# Side-chain swaps in a nanobody against a Bacillales hydrolase

Our target was a hydrolase from Bacillales: MKEISAGGVVYRRNGDALELLMIEDRYSKWTLAKGKKEPGETDEETALREIEEETGVRGRIIAKLETVHYRYFHPKHGDVDKEVHYYLVEARSDDVTPQLSEITKAVWLPVNKAWQLQKEEGYDNNRSVIWKALNRLGVQPS

We started from this nanobody, numbered sequentially along its chain: DVQLVESGGGLVQPGGSLRLSCAASESNFSKLDMAWYRQGPGEQRELVAVIDDNGRTYYADSVKGRFTISRDNAKNMVYLLMSNLRPEDTAVYYCNRFFKGPWGQGTQVTVSS

This is the structural model for those sequences.
Amino acid sequence: MKEISAGGVVYRRNGDALELLMIEDRYSKWTLAKGKKEPGETDEETALREIEEETGVRGRIIAKLETVHYRYFHPKHGDVDKEVHYYLVEARSDDVTPQLSEITKAVWLPVNKAWQLQKEEGYDNNRSVIWKALNRLGVQPS
Amino acid sequence: DVQLVESGGGLVQPGGSLRLSCAASESNFSKLDMAWYRQGPGEQRELVAVIDDNGRTYYADSVKGRFTISRDNAKNMVYLLMSNLRPEDTAVYYCNRFFKGPWGQGTQVTVSS
Repeated sequence: MKEISAGGVVYRRNGDALELLMIEDRYSKWTLAKGKKEPGETDEETALREIEEETGVRGRIIAKLETVHYRYFHPKHGDVDKEVHYYLVEARSDDVTPQLSEITKAVWLPVNKAWQLQKEEGYDNNRSVIWKALNRLGVQPS
Repeated sequence: DVQLVESGGGLVQPGGSLRLSCAASESNFSKLDMAWYRQGPGEQRELVAVIDDNGRTYYADSVKGRFTISRDNAKNMVYLLMSNLRPEDTAVYYCNRFFKGPWGQGTQVTVSS
């Protein structure tokens, strides 16, 4: 079974601070907003829709960051080949309304805290995605 | 309060190699994520590579496969091995902590035919 999802690293500039939108899933892992593609959507449309559904944040696609591939076993569906298309997304709204049926928290974090949080409490396959976002955004010491 | 000293730059031909060094005076060096940055003529400073406290490495697409960042925690050193250098790699190279710190003087790398 093949499963296609899309999502992204959502950023905003809050004054001089660059912040990323991080979510905590139901397994207490910190991750990026993403979700399954619906029939008739592009990957970019999926990313923006799922970000808004899960977090309330509307966004604009800036760039493709990475496609992440992995396999898992589902009790009802068997072996699943998963791919996730991750984008860099500029926030077009600030307010966060987490979709509590799917995630427990959604928060804006300064980039240094998001980087550390992902290292300590995130999924390994998100590390390179966040790296590419920070590199694209030109992050450097102040 | 000088915390970072870059060295090892120079003039090289296209296709050549250089190894940059960064001496850090941080007492908690082994717990820091360290990075190399560069600034070309008339350009903004850009991130080149990161090495985290666990030794994991990350590279800008423009240098991936050609540059290697490494660290020696016993000596408080960070290195950047640059191979297959191109004219567009010409820049002043700086090391720093990934998110915070003052800038050192940098070390000039010039790739010229």

Every structure and every change in binding described here was computed, and none was measured.

## 1. F98Y

We began in CDR3 with F98Y, which came out far behind the starting design in the prediction. The binder's F98 had rested against target W115, W131 and L134. The variant could not be placed reliably, so we could only infer that these nonpolar neighbours had no room for a hydroxyl.

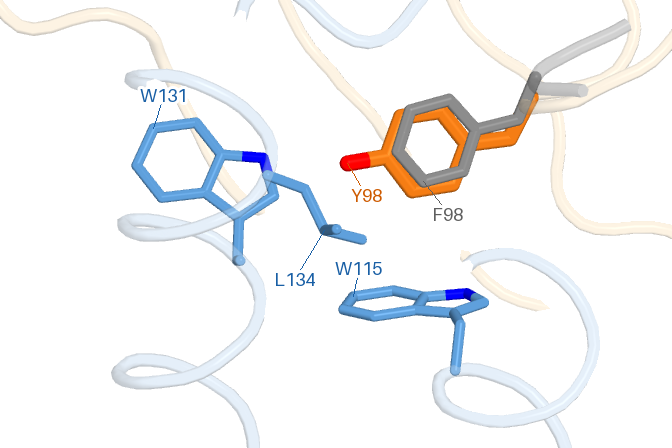
F98Y, with the old side chain in gray, the new one in orange, and target W115, W131 and L134 in blue. The close-ups each come from a single predicted structure, whose polar contacts are dashed; some don't hold up in repeat predictions, and the text doesn't count them.

## 2. K31S, Y58L and K100Y

Together, K31S, Y58L and K100Y scored far below the incumbent, still our starting design. The binder's Y58 had lain against target W115, R127 and W131, while both lysines had little contact. That made the lost ring the likeliest culprit, though no trustworthy complex emerged to check.

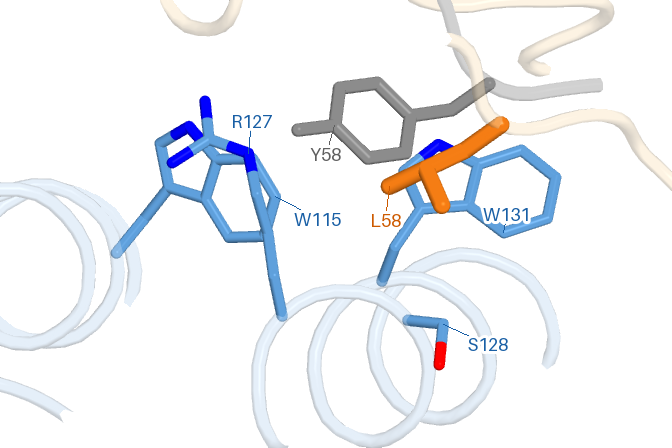
Y58L beside target W115, R127, S128 and W131.

## 3. Y58L and F98L

Pairing Y58L with F98L was predicted to be harmful. The binder's L58 kept the tyrosine's neighbours but lost its hydrogen bond to target R127, and L98 reached only target W115. Leucine probably covered this surface less well than a flat ring, but we could not divide the blame.

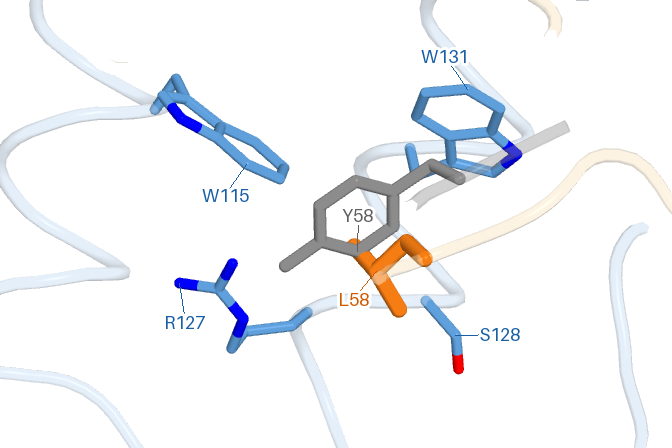
Y58L among target W115, R127, S128 and W131.

## 4. F99P

F99P fell far behind in the prediction. The binder's F99 had spread across target V111, N112, W115, L134 and V139. No dependable structure resulted, but proline removes the aromatic ring and constrains the backbone, and either could have upset CDR3.

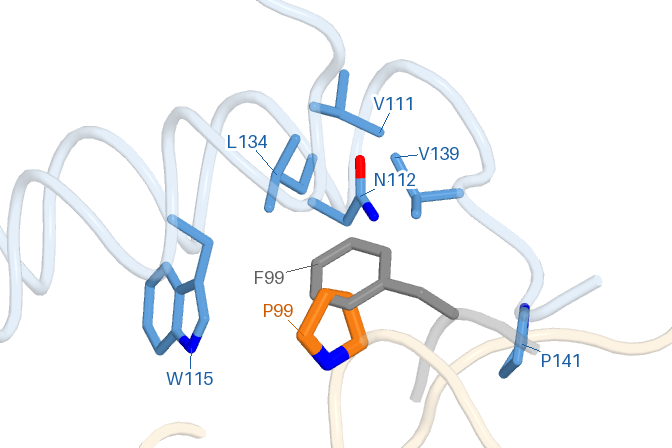
F99P near target V111, N112, W115, L134 and V139.

## 5. Y58Q and F98V

The variant with Y58Q and F98V scored below the incumbent. On the binder, Q58 met target S128 and W131 but left W115 and R127, while V98 merely grazed target Q140 and P141. Again, removing both rings seemed to leave the target's tryptophans poorly covered.

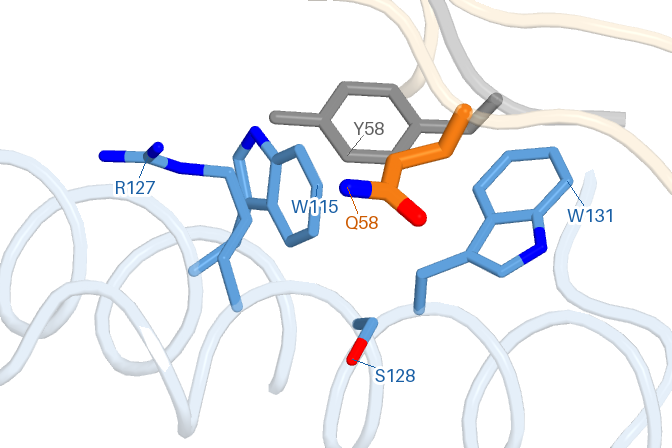
Y58Q with target W115, R127, S128 and W131.

## 6. V50L

V50L, in CDR2, came out ahead in the prediction and became the incumbent. Valine had touched only target W131, whereas leucine reached W115 as well. An extra carbon apparently let the side chain span both tryptophans and bury more nonpolar surface.

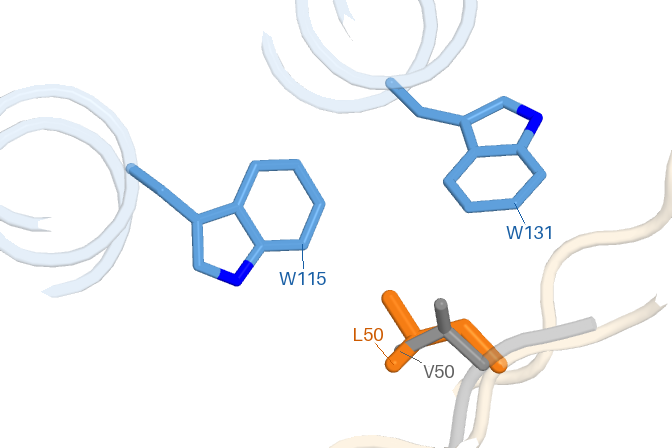
V50L beside target W115 and W131.

## 7. Y58F and N96I

Adding Y58F and N96I was predicted to be helpful, and both were carried forward. The binder's F58 still lay against target W115, R127 and W131, so the lost hydrogen bond to R127 looked dispensable. In CDR3, I96 gave target P141 a greasier partner than asparagine. Framework Y37 also gave up packing against target Q140 and hydrogen-bonded to the backbone of V139. Either swap could have driven the gain.

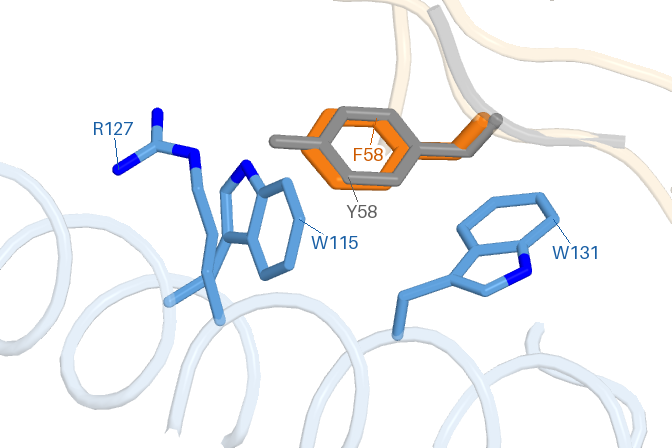
Y58F with target W115, R127 and W131.

## 8. L50P

L50P scored far below the new incumbent. Proline kept target W131 but lost W115, as did the binder's F58. Backbone hydrogen bonds from binder L47 to target N135 and from binder Y59 to target W131 also vanished, suggesting that proline had disturbed the surrounding strands.

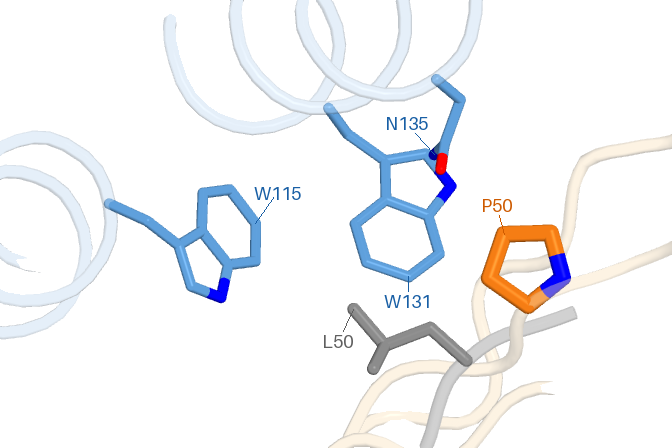
L50P near target W115, W131 and N135.

## 9. L50G, D53A and F99I

Combining L50G, D53A and F99I was predicted to be very harmful. The binder's G50 hardly reached target W131, A53 could not keep the salt bridge to target K119, and I99 let go of target W115 and L134. A new salt bridge between binder R56 and target D124 evidently did not compensate.

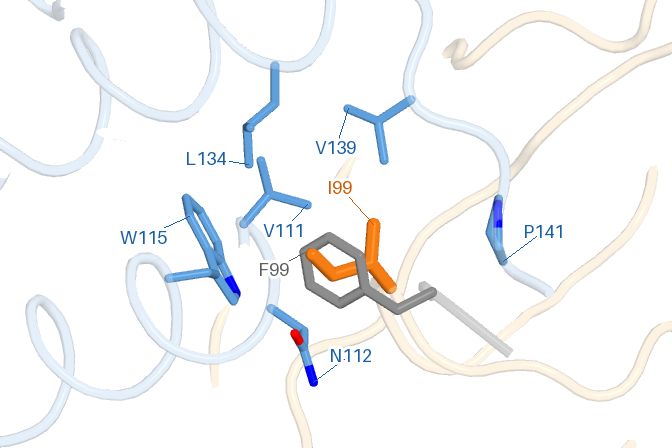
F99I among target V111, N112, W115, L134 and V139.

## 10. D33Y and F99L

With D33Y and F99L, the design came out far behind in the prediction. In CDR1, Y33 leaned on target W115 and hydrogen-bonded to K119, but the aspartate's salt bridge to that lysine was gone. The binder's L99 retained only target N112 and V139, and its D52 lost the salt bridge to target R127. Poorer charge pairing and thinner packing may both have contributed.

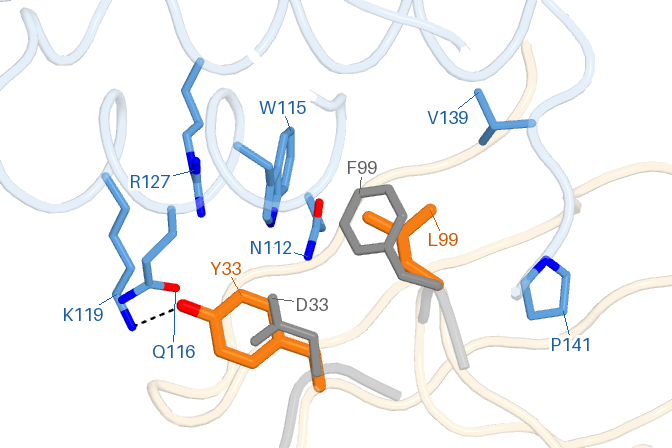
F99L and D33Y with target N112, W115, K119, R127 and V139.

## 11. R56Q, I96V and G101V

R56Q, I96V and G101V together scored above the incumbent, and all three stayed. The binder's R56 had held a positive charge beside target R127, and glutamine replaced that likely repulsion with a hydrogen bond. In CDR3, V96 stayed on target P141, while V101 settled against target P141 and S142, which glycine had only brushed.

The backbones of binder V101 and F99 now hydrogen-bonded to that of target S142. Binder F99 left target L134 and V139, and binder F98 picked up the latter. Charge relief and a better grip on the target's tail were both plausible causes, but neither was tested alone.

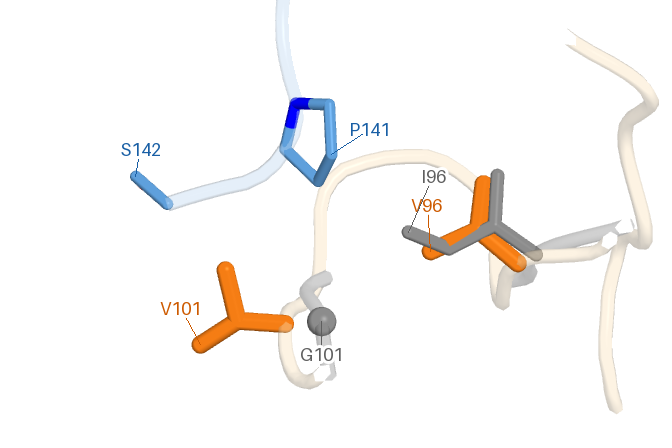
G101V and I96V beside target P141 and S142.

## 12. N54E

N54E was predicted to be harmless but brought no clear gain, so the incumbent stood. The binder's N54 had only skimmed target K119, and glutamate found no lasting partner. This position probably lay too far out for a negative charge to help.

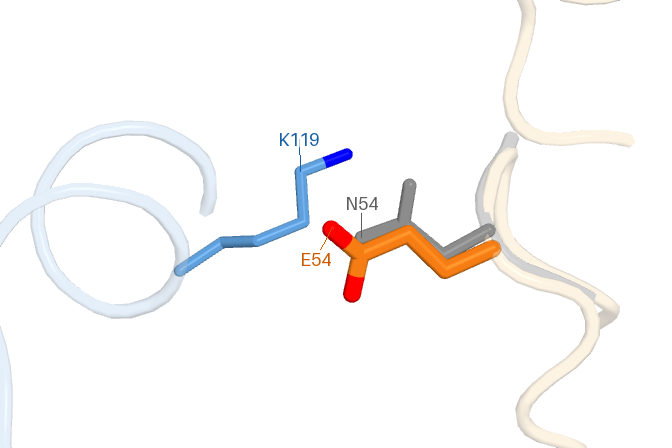
N54E and target K119.

## 13. L50I, F99S and V101M

The swaps L50I, F99S and V101M left the design far behind in the prediction. They changed side chains that had covered the target's tryptophans, its V111 and N112, and its tail. Trading a buried ring for serine looked costly, but without a credible complex that remained a guess.

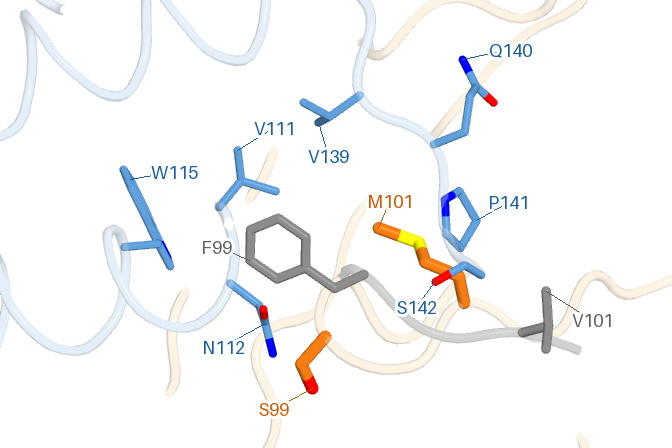
F99S and V101M laid onto the earlier design's pose, with target V111, N112, W115, P141 and S142.

## 14. D52E

D52E scored about level with the incumbent and was not kept. The longer acid retained the salt bridge to target R127, added one to K119 and hydrogen-bonded to W115. However, binder D33 lost its own hydrogen bond to that tryptophan, and binder F98 slipped off target L134 and V139. Gains and losses seemed to cancel.

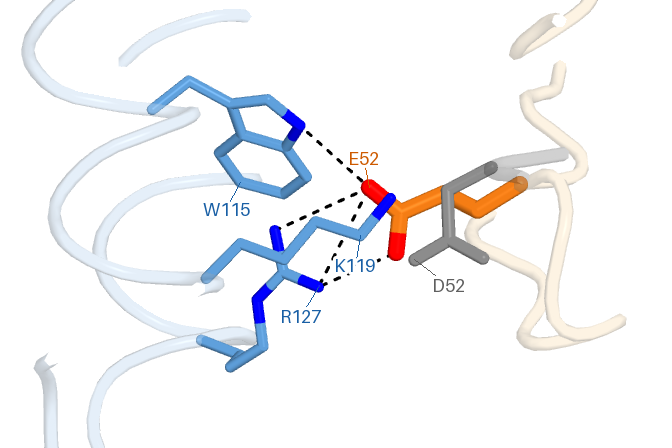
D52E among target W115, K119 and R127.

## 15. F98Y, F99Y and K100S

Changing CDR3 by F98Y, F99Y and K100S was predicted to be severely harmful. Both binder phenylalanines had occupied largely nonpolar sites around target W115, while the lysine had scarcely met the tail. The variant's placement was uncertain, but F98Y alone had done similar damage earlier and might have sufficed here.

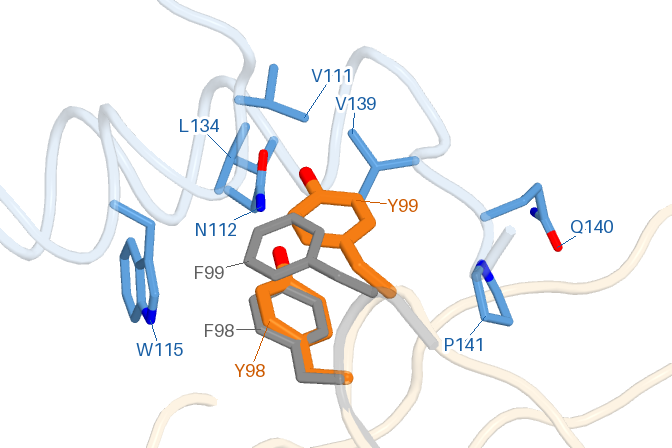
F99Y and F98Y laid onto the earlier design's pose, with target V111, N112, W115, L134 and V139.

## 16. L50Y and V96F

L50Y with V96F scored far below the incumbent. The binder's L50 had fitted against target W115 and W131, and its V96 against target P141. Bulky rings may have overfilled these spaces, although no reliable structure was available to show a clash.

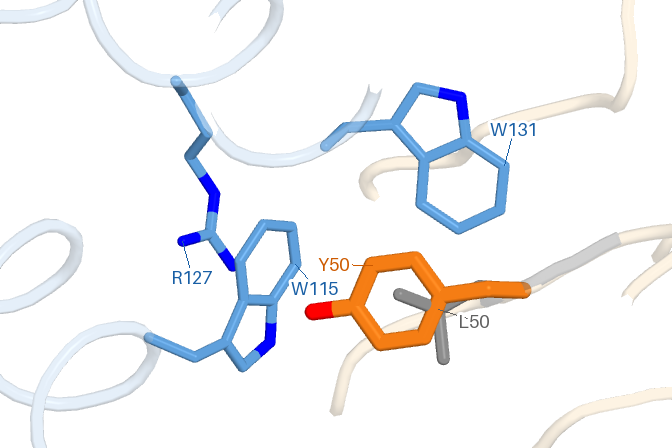
L50Y laid onto the earlier design's pose, with target W115, R127 and W131.

## 17. F58L, F98L and V101L

F58L, F98L and V101L came out far behind in the prediction. The binder's L58 lost target W115, its L98 lost target L134 and V139, and its L101 stayed on the tail without the backbone bond to target S142. All three remained hydrophobic, so shape appeared to matter as well as greasiness.

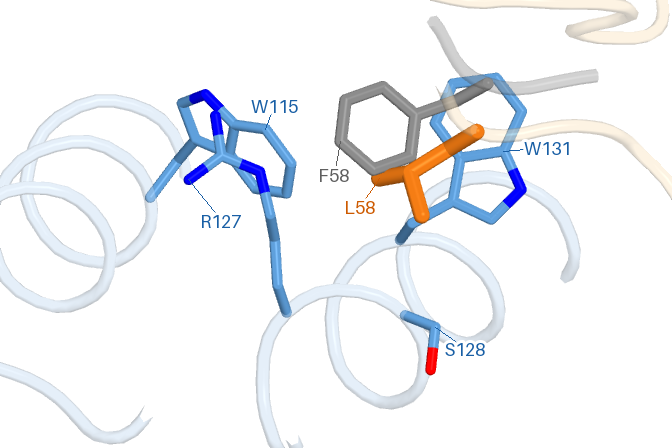
F58L beside target W115, R127, S128 and W131.

## 18. D53N and F99Y

The pair D53N and F99Y was predicted to be strongly harmful. The binder's N53 offered target K119 a hydrogen bond in place of a salt bridge. Its Y99 kept the backbone bond to target S142 but moved off W115 toward V139 and Q140. Either the lost charge or the displaced ring could have been responsible.

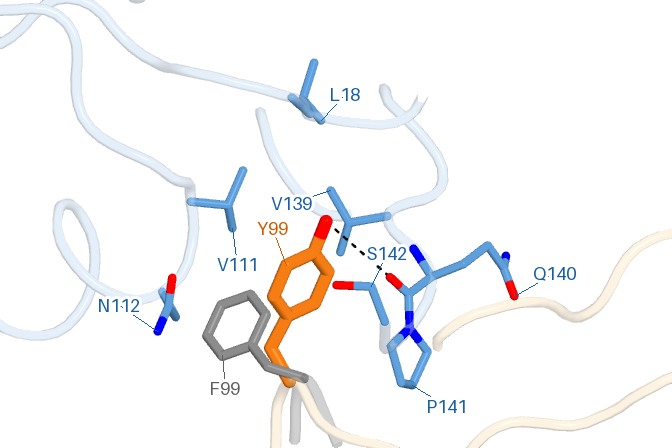
F99Y near target V111, N112, V139, Q140 and S142.

## What this target wanted

The best design was variant 11, which carried V50L, R56Q, Y58F, N96V and G101V and came out far ahead of the start in the prediction: DVQLVESGGGLVQPGGSLRLSCAASESNFSKLDMAWYRQGPGEQRELVALIDDNGQTFYADSVKGRFTISRDNAKNMVYLLMSNLRPEDTAVYYCVRFFKVPWGQGTQVTVSS

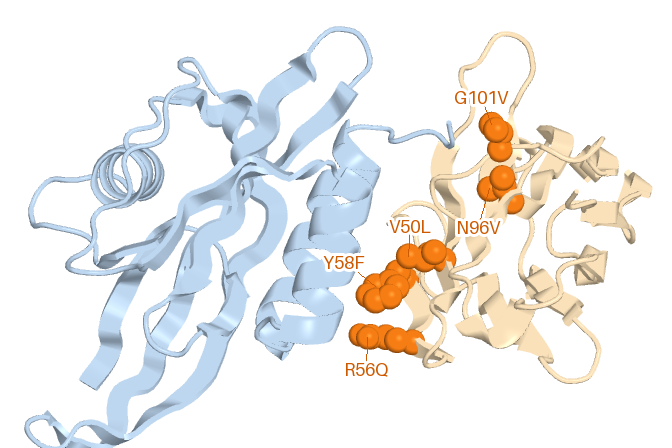
The whole final complex, with the target pale blue, the binder pale orange and the side chains that differ from the start as orange spheres.

So what did the predictions favor? First, they favored well-fitted nonpolar cover around target W115 and W131, with leucine at binder position 50, an aromatic ring at 58, and phenylalanine at 98 and 99. Of the swaps we kept, only V50L showed its benefit alone.

Second, they favored acids at binder positions 33, 52 and 53, facing target K119 and R127, with either aspartate or glutamate serving at 52. The best design also had neutral glutamine at 56 in place of a positive charge. Third, it held the target's tail with compact valines at binder positions 96 and 101 against target P141, and with backbone hydrogen bonds to target S142.

The clearest things to avoid in the binder were proline at 50 or 99 and tyrosine at 98. The predictions also went against combinations that removed the rings at 58, 98 or 99, neutralized 33 or 53, or put bulky rings at 50 and 96.